# Substitutions in a minibinder against BolA

The target was a truncated BolA protein from Alphaproteobacteria.

Target sequence: MGLAEEIRSRLQEAFAPTRLEVRNDSARHAGHAGDDGTGESHWHVAIEAPAFADMSRLARHRAVHDALGPDIMGRIHALGLEIG

Starting binder sequence: QNYIPGTLTVILQEVEGYDGKPAYDMLIIYPDGREVVIWFKPFDDLIAKLAELREAAKQSPEVKEFVVEVKQ

Structure prediction before any mutation:
């Protein structure tokens, strides 16, 4: 299972989102100091879920990080979040 | 942060990373009101993204103002 599919799976399970887009942005960062050559270092997620309606921006951000967990968060260098 | 028409706003904050070392949050508020929060582990990635946003703002006629704020 690739990292994109793993991210999607964890977010689907945690939030049952009404919208979920997972995009690998790593190619845009090739050759920069943050590029570790894995091709899986920079990610963008757009997510909408009913549970987020009652959360602050900080709480939504933290909930997504918690759902992905320290194993995924420790493997990547950047995560962009668009949370609706 | 409410959006401001014609303004691209970037708010930066150092946070604790998952390995106990510093990481960085960047809140981007676009002129149309869209908001994105990007978490970066390496500082250089934060700087590279900021430079990218500044360059994109210069090339966009819809962006009248580019504002960067560092959150204490």
């Amino acid at each position: 299972m690739g990292l994109a599919e793993e991210i999607r799976s964890r977010l689907q399970e945690a939030f049952a989102p009404t919208r979920l887009e997972v995009r690998n942005d790593s190619a845009r960062h090739a050759g920069h100091a943050g590029d570790d050559g894995t091709g899986e270092s920079h990610w963008h997620v757009a997510i909408e879920a009913p549970a987020f309606a009652d959360m602050s921006r900080l709480a939504r951000h933290r909930a997504v990080h918690d759902a992905l967990g320290p194993d995924i968060m420790g493997r990547i260098h950047a995560l962009g979040l668009e949370i609706g | 942060q409410n959006y401001i028409p014609g303004t691209l706003t970037v708010i930066l904050q150092e946070v604790e990373g998952y390995d106990g070392k510093p990481a960085y949050d960047m809140l981007i508020i676009y002129p149309d009101g869209r908001e994105v929060v990007i978490w970066f582990k390496p500082f250089d990635d934060l700087i590279a993204k900021l430079a990218e946003l500044r360059e994109a703002a210069k090339q966009s006629p819809e962006v009248k103002e580019f504002v960067v704020e560092v959150k204490q």

All structures and binding effects described here were computed, not measured.

## W to L at position 39

In the modelled complex, this mutant bound about as favorably as the starting design. The binder's W39, on its third strand, had rested against target H65, M73 and A78. Leucine gave up that packing but kept the backbone hydrogen bond to target L79. New contacts from binder K41 to target M73 and I76 may have compensated. Tryptophan stayed.

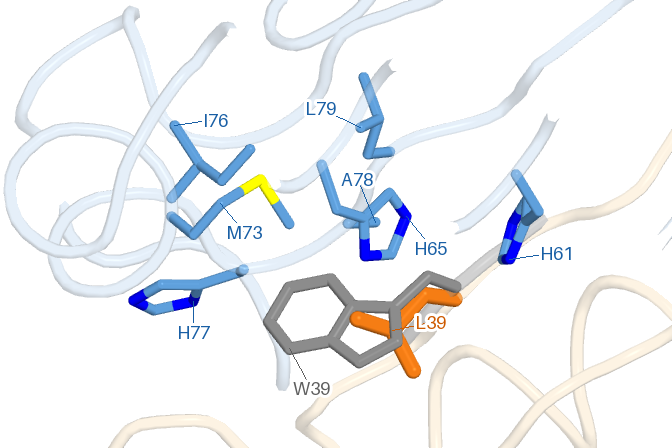
W to L at position 39 near target H65, M73, A78 and L79, with the old side chain gray, the new one orange and target residues blue. Throughout, dashed lines are the polar contacts of just the one model drawn; the text counts only contacts that most of the models share.

## F to W at position 40

According to the model, this substitution likely diminished binding greatly. Binder F40 had lain against target A78, whereas the mutant could not be placed reliably on the target. The larger indole may not have fitted, and phenylalanine was retained.

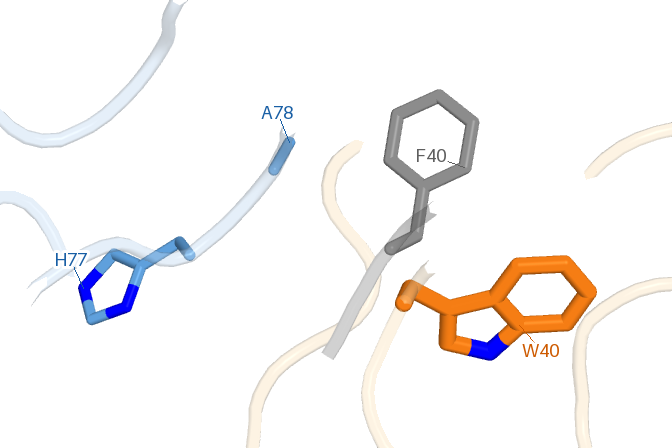
F to W at position 40, with target H77 and A78.

## K to Q at position 41

Introducing glutamine brought a steep decline in predicted binding. In a binder loop, K41 had hydrogen-bonded to the backbone of target G74 and met target H77 through both packing and a backbone hydrogen bond. No dependable complex emerged with the shorter, neutral side chain, so lysine stayed.

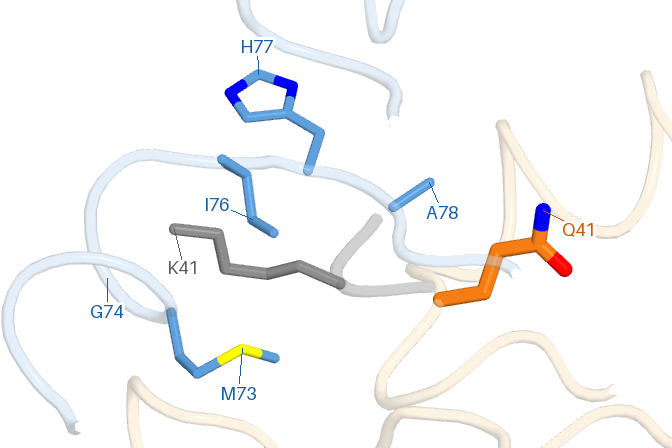
K to Q at position 41, overlaid on the earlier design's pose, with target G74, I76 and H77.

## K to L at position 41

The computed verdict on leucine was greatly reduced binding. Again the binder's placement was uncertain, and the substitution was dropped. A branched hydrocarbon apparently could not replace lysine's long, charged side chain beside target G74 and H77.

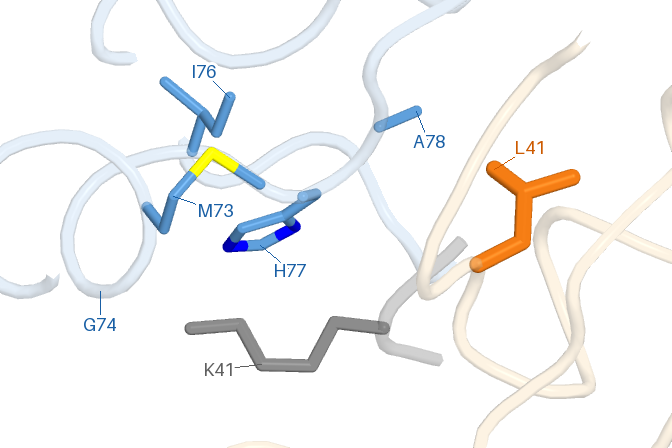
K to L at position 41, overlaid on the earlier design's pose, with target G74, I76 and H77.

## W to T at position 39

The change to threonine left the binder's predicted hold about the same. T39 still touched target H65, kept the backbone bond to L79 and added a hydrogen bond to H61. Binder Y18 and D25 lost their hydrogen bonds to those histidines, while K41 gained one to the backbone of target M73. These exchanges seemed to cancel, and the starting design stood.

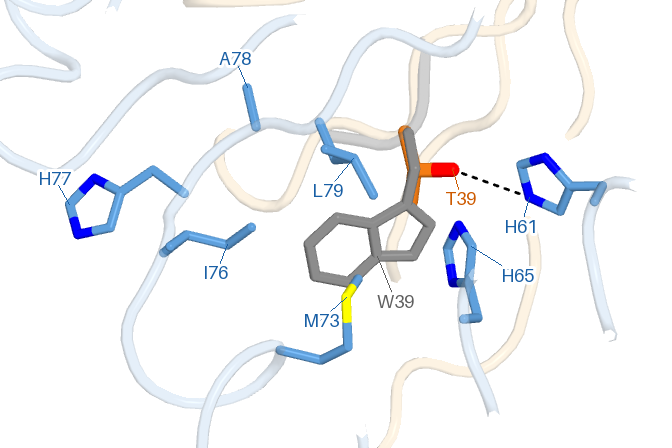
W to T at position 39, with target H61, H65 and L79.

## E to R at position 52

After this substitution, the binder was predicted to bind much as before. On its helix, a salt bridge from E52 to target R28 gave way to neighboring positive charges, and binder D45 lost its hydrogen bond to target H42. Tolerance of a charge reversal suggested that the bridge contributed little. Glutamate remained.

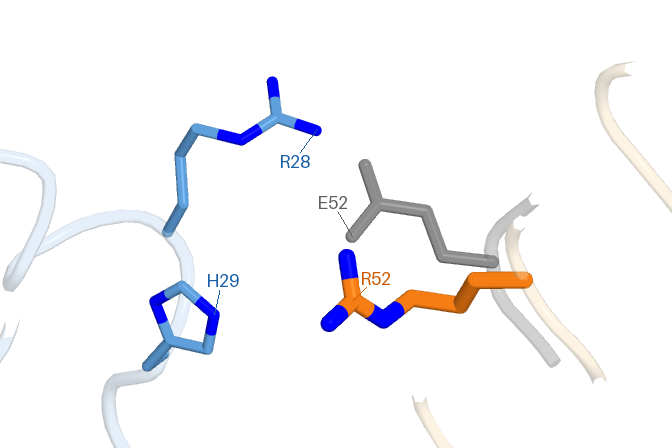
E to R at position 52, with target R28 and H29.

## L to F at position 27

In the modelled complex, this mutant bound more favorably than the starting design. Like leucine, phenylalanine on the binder's second strand lay against target R57. Binder D25 now also packed against target H61, and binder V37 against target L81. The broad ring probably suited arginine's flat surface and helped seat its neighbors. This became the best design so far.

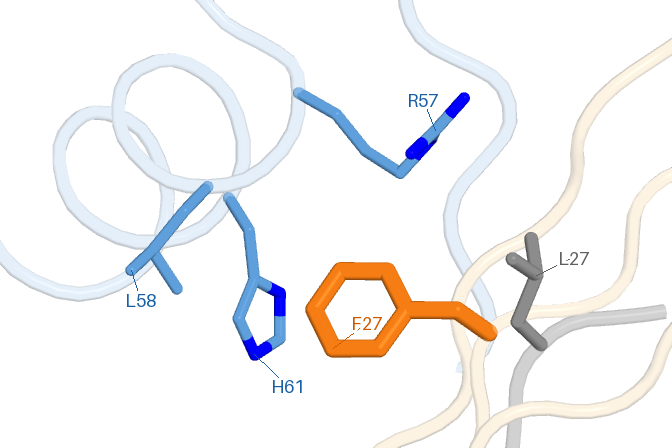
L to F at position 27, with target R57, L58 and H61.

## D to N at position 25

The model indicated that asparagine likely diminished binding relative to the best design so far. It preserved aspartate's hydrogen bond and packing with target H61 but lost a salt bridge to target R62, and binder V37 parted from target L81. Because the side chains are similar in shape, the missing charge was a plausible cause. Aspartate was kept.

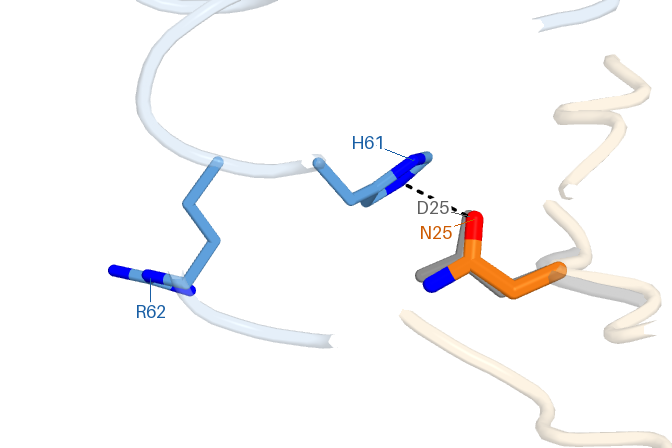
D to N at position 25, with target H61 and R62.

## V to M at position 36

Introducing methionine improved predicted binding. On the binder's third strand, V36 had touched target E82, whereas M36 reached H44 and G80 on the target's strands. Its longer, flexible side chain probably fitted that surface better. The substitution was carried forward with F27.

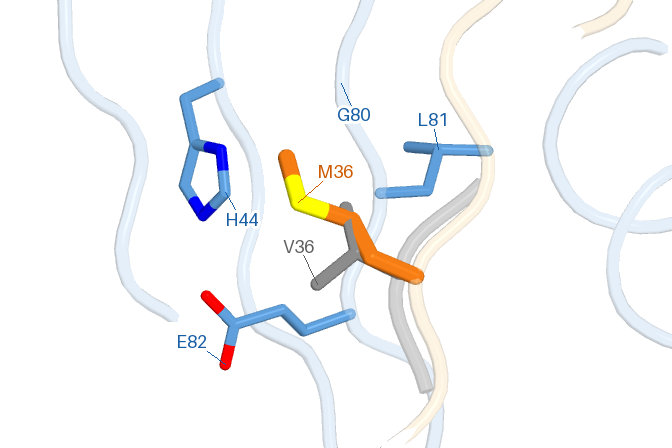
V to M at position 36, with target H44, G80 and E82.

## P to Y at position 42

The computed verdict on tyrosine was improved binding. This binder loop position packed against target H77 before and after, while binder K41, D44 and D45 lost contacts with target G74, A33 and H42, respectively. An aromatic ring may have suited the histidine better, though the contacts alone did not explain the gain. Y42 joined the best design so far.

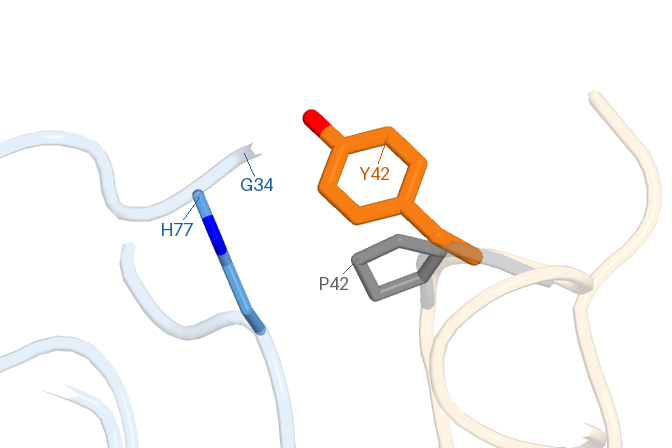
P to Y at position 42, with target G34 and H77.

## F to D at position 27

The change to aspartate loosened the binder's predicted hold. Packing against target R57 and H61 was exchanged for a salt bridge to R57. Binder D25 also lost its hydrogen bond and packing with target H61, and binder V37 its packing with target L81. Charge pairing apparently could not replace the ring's surface, so F27 stayed.

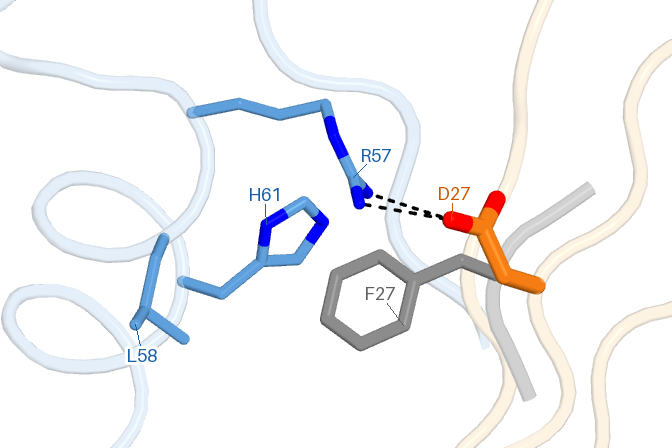
F to D at position 27, with target R57, L58 and H61.

## Y to T at position 18

In the modelled complex, this mutant bound less favorably than the best design so far. From a binder loop, Y18 had hydrogen-bonded to target H65 and spread across H65, P70 and M73. Threonine touched only M73, probably being too short to span this helical patch, and was not adopted.

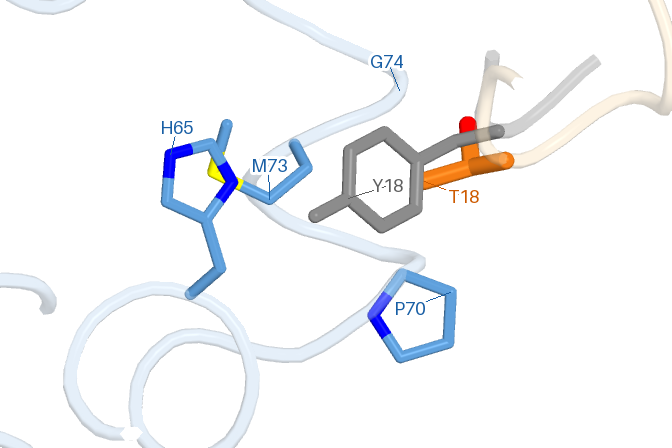
Y to T at position 18, with target H65, P70 and M73.

## F to M at position 27

By the model's account, methionine likely weakened binding. It still met target R57 but not H61, and the packing of binder D25 against target H61 and binder V37 against target L81 disappeared. As with leucine, hydrophobicity without a ring seemed insufficient. Phenylalanine was retained.

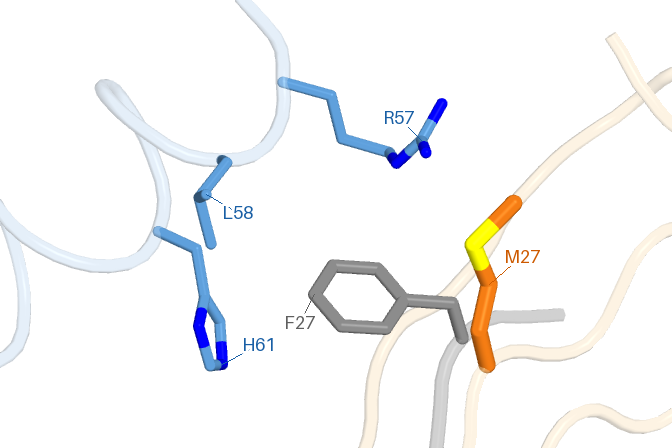
F to M at position 27, with target R57, L58 and H61.

## K to M at position 41

Introducing methionine here produced a large drop in predicted binding. Lysine's backbone hydrogen bond and packing with target H77 dwindled to a glancing contact. Methionine is also long and unbranched, which pointed to the charged amino group as the missing feature. K41 remained.

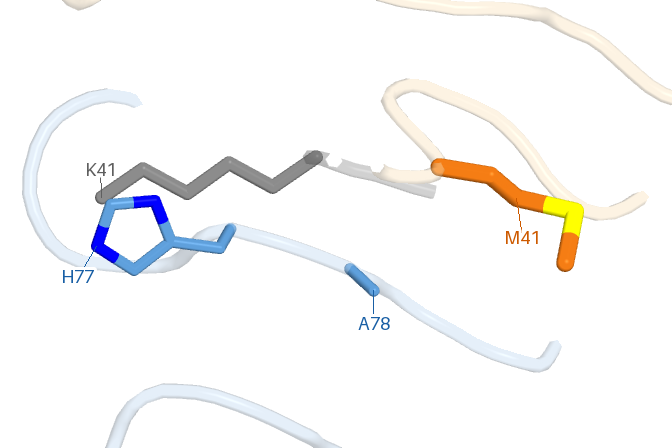
K to M at position 41, with the old binder overlaid on the new pose beside target H77 and A78.

## E to V at position 35

The computed verdict on valine was reduced binding. Binder E35 had formed a salt bridge with target R57. Valine merely leaned against that arginine, and binder F27 lost its own contact with it. Glutamate, which was kept, may have both attracted R57 and positioned it against the ring.

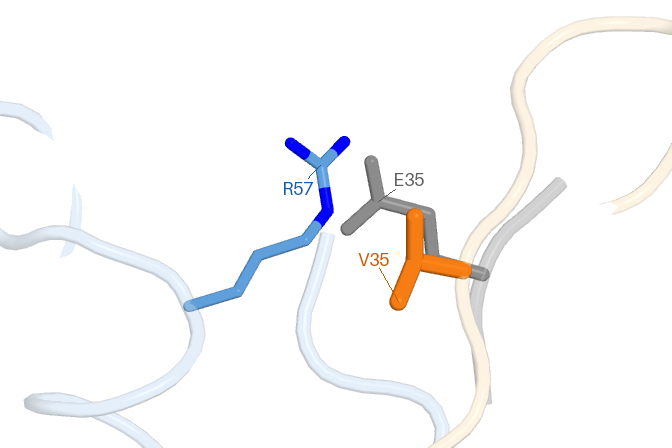
E to V at position 35, with target R57.

## K to N at position 41

After this substitution, the binder was predicted to bind far more loosely. Asparagine kept the backbone bond to target H77 and added hydrogen bonds to the backbones of M73 and I76. However, it no longer packed against H77, and binder W39 lost packing with target I76 and H77. Extra hydrogen bonds apparently could not make up for lysine's reach and charge, so lysine stayed.

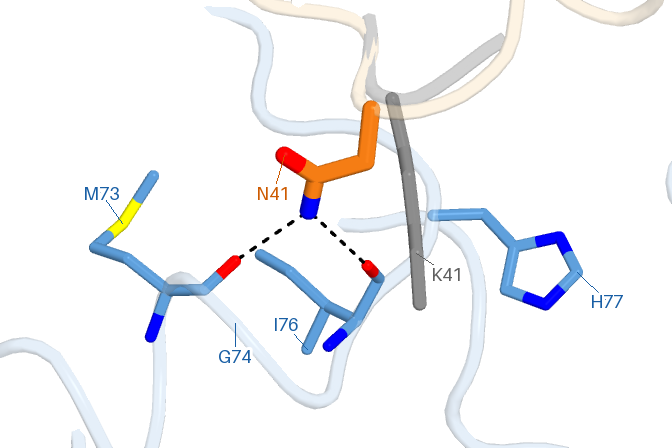
K to N at position 41, with target M73, I76 and H77.

## M to R at position 36

The change to arginine made the predicted hold neither clearly tighter nor looser. Methionine's packing against target H44 and G80 became packing against H44 and E82, with a hydrogen bond to H44. Repulsion from nearby target R23 may have offset any benefit. M36 was retained.

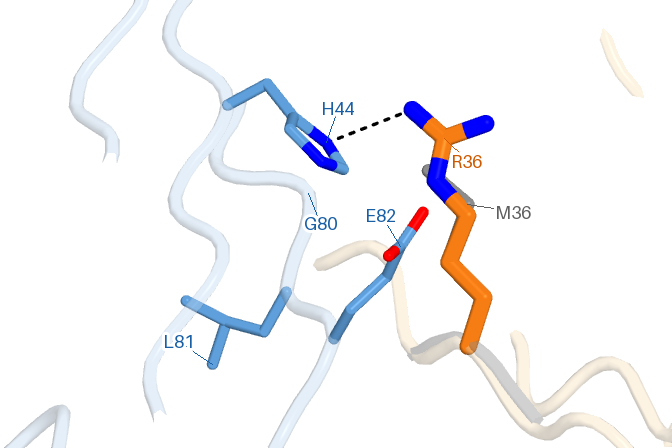
M to R at position 36, with target H44, G80 and E82.

## D to Q at position 25

With glutamine in place, the binder was expected to bind more loosely. The hydrogen bond and packing with target H61 persisted, but binder V37 again lost its packing with target L81. Contacts gained by binder M36 with target E82 and binder D45 with target H42 did not appear to compensate. Both neutral amides had fallen short, suggesting a role for the charge of aspartate, which stayed.

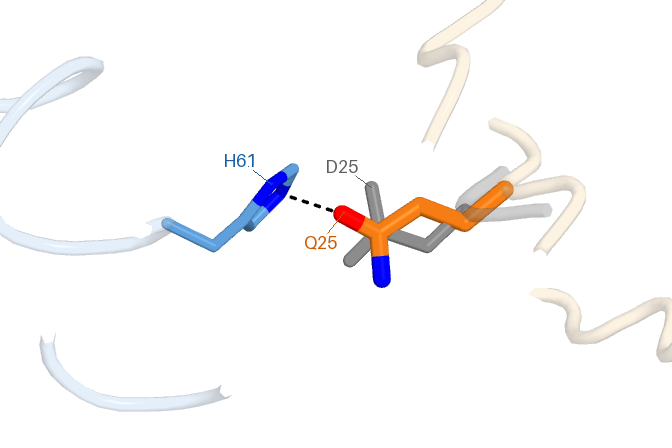
D to Q at position 25, with target H61.

## Y to S at position 18

In the modelled complex, the serine mutant bound less favorably than the best design so far. It touched target P70 but lost tyrosine's hydrogen bond to H65 and packing against H65 and M73. As with threonine, a hydroxyl without the ring's reach seemed inadequate. Tyrosine was kept.

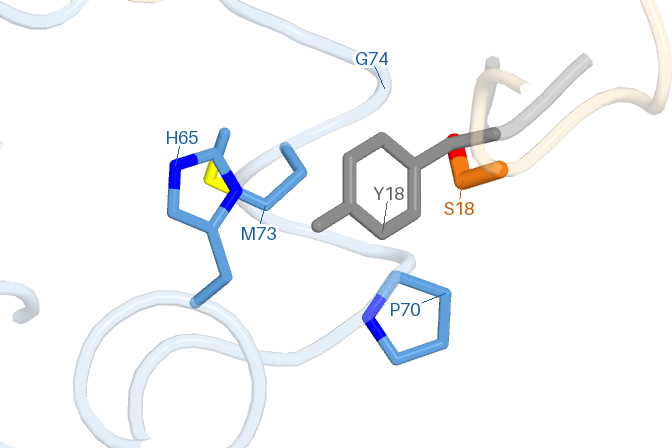
Y to S at position 18, with target H65, P70 and M73.

## The resulting design and the target's preferences

The best design overall combined L to F at position 27, V to M at position 36 and P to Y at position 42. It was predicted to bind far better than the starting design, with a confidently modelled interface.

Final binder sequence: QNYIPGTLTVILQEVEGYDGKPAYDMFIIYPDGREMVIWFKYFDDLIAKLAELREAAKQSPEVKEFVVEVKQ

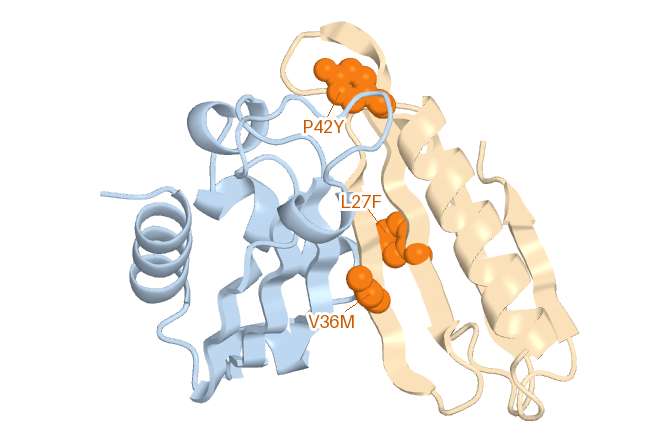
The final complex, with the target pale blue, the binder pale orange and side chains that differ from the start as orange spheres.

The predictions favored a binder whose backbone paired with target L81, L79 and H77 through positions 37, 39 and 41. The most sensitive binder side chains were F40, where tryptophan was poorly tolerated, and K41, where every neutral replacement tried was very costly, although no salt bridge explained the preference.

Around this core, the predictions favored aromatic binder residues: Y18 across target H65, P70 and M73, F27 against R57 and H61, and Y42 beside H77. They also favored acidic side chains at binder positions 25 and 35, facing target H61 and R57, and a long side chain at position 36 reaching target H44. Binder positions 39 and 52 tolerated the substitutions tried in the starting design. By these predictions, the changes to avoid were enlarging F40, removing the charge of K41, D25 or E35, and giving up the rings at positions 18 and 27.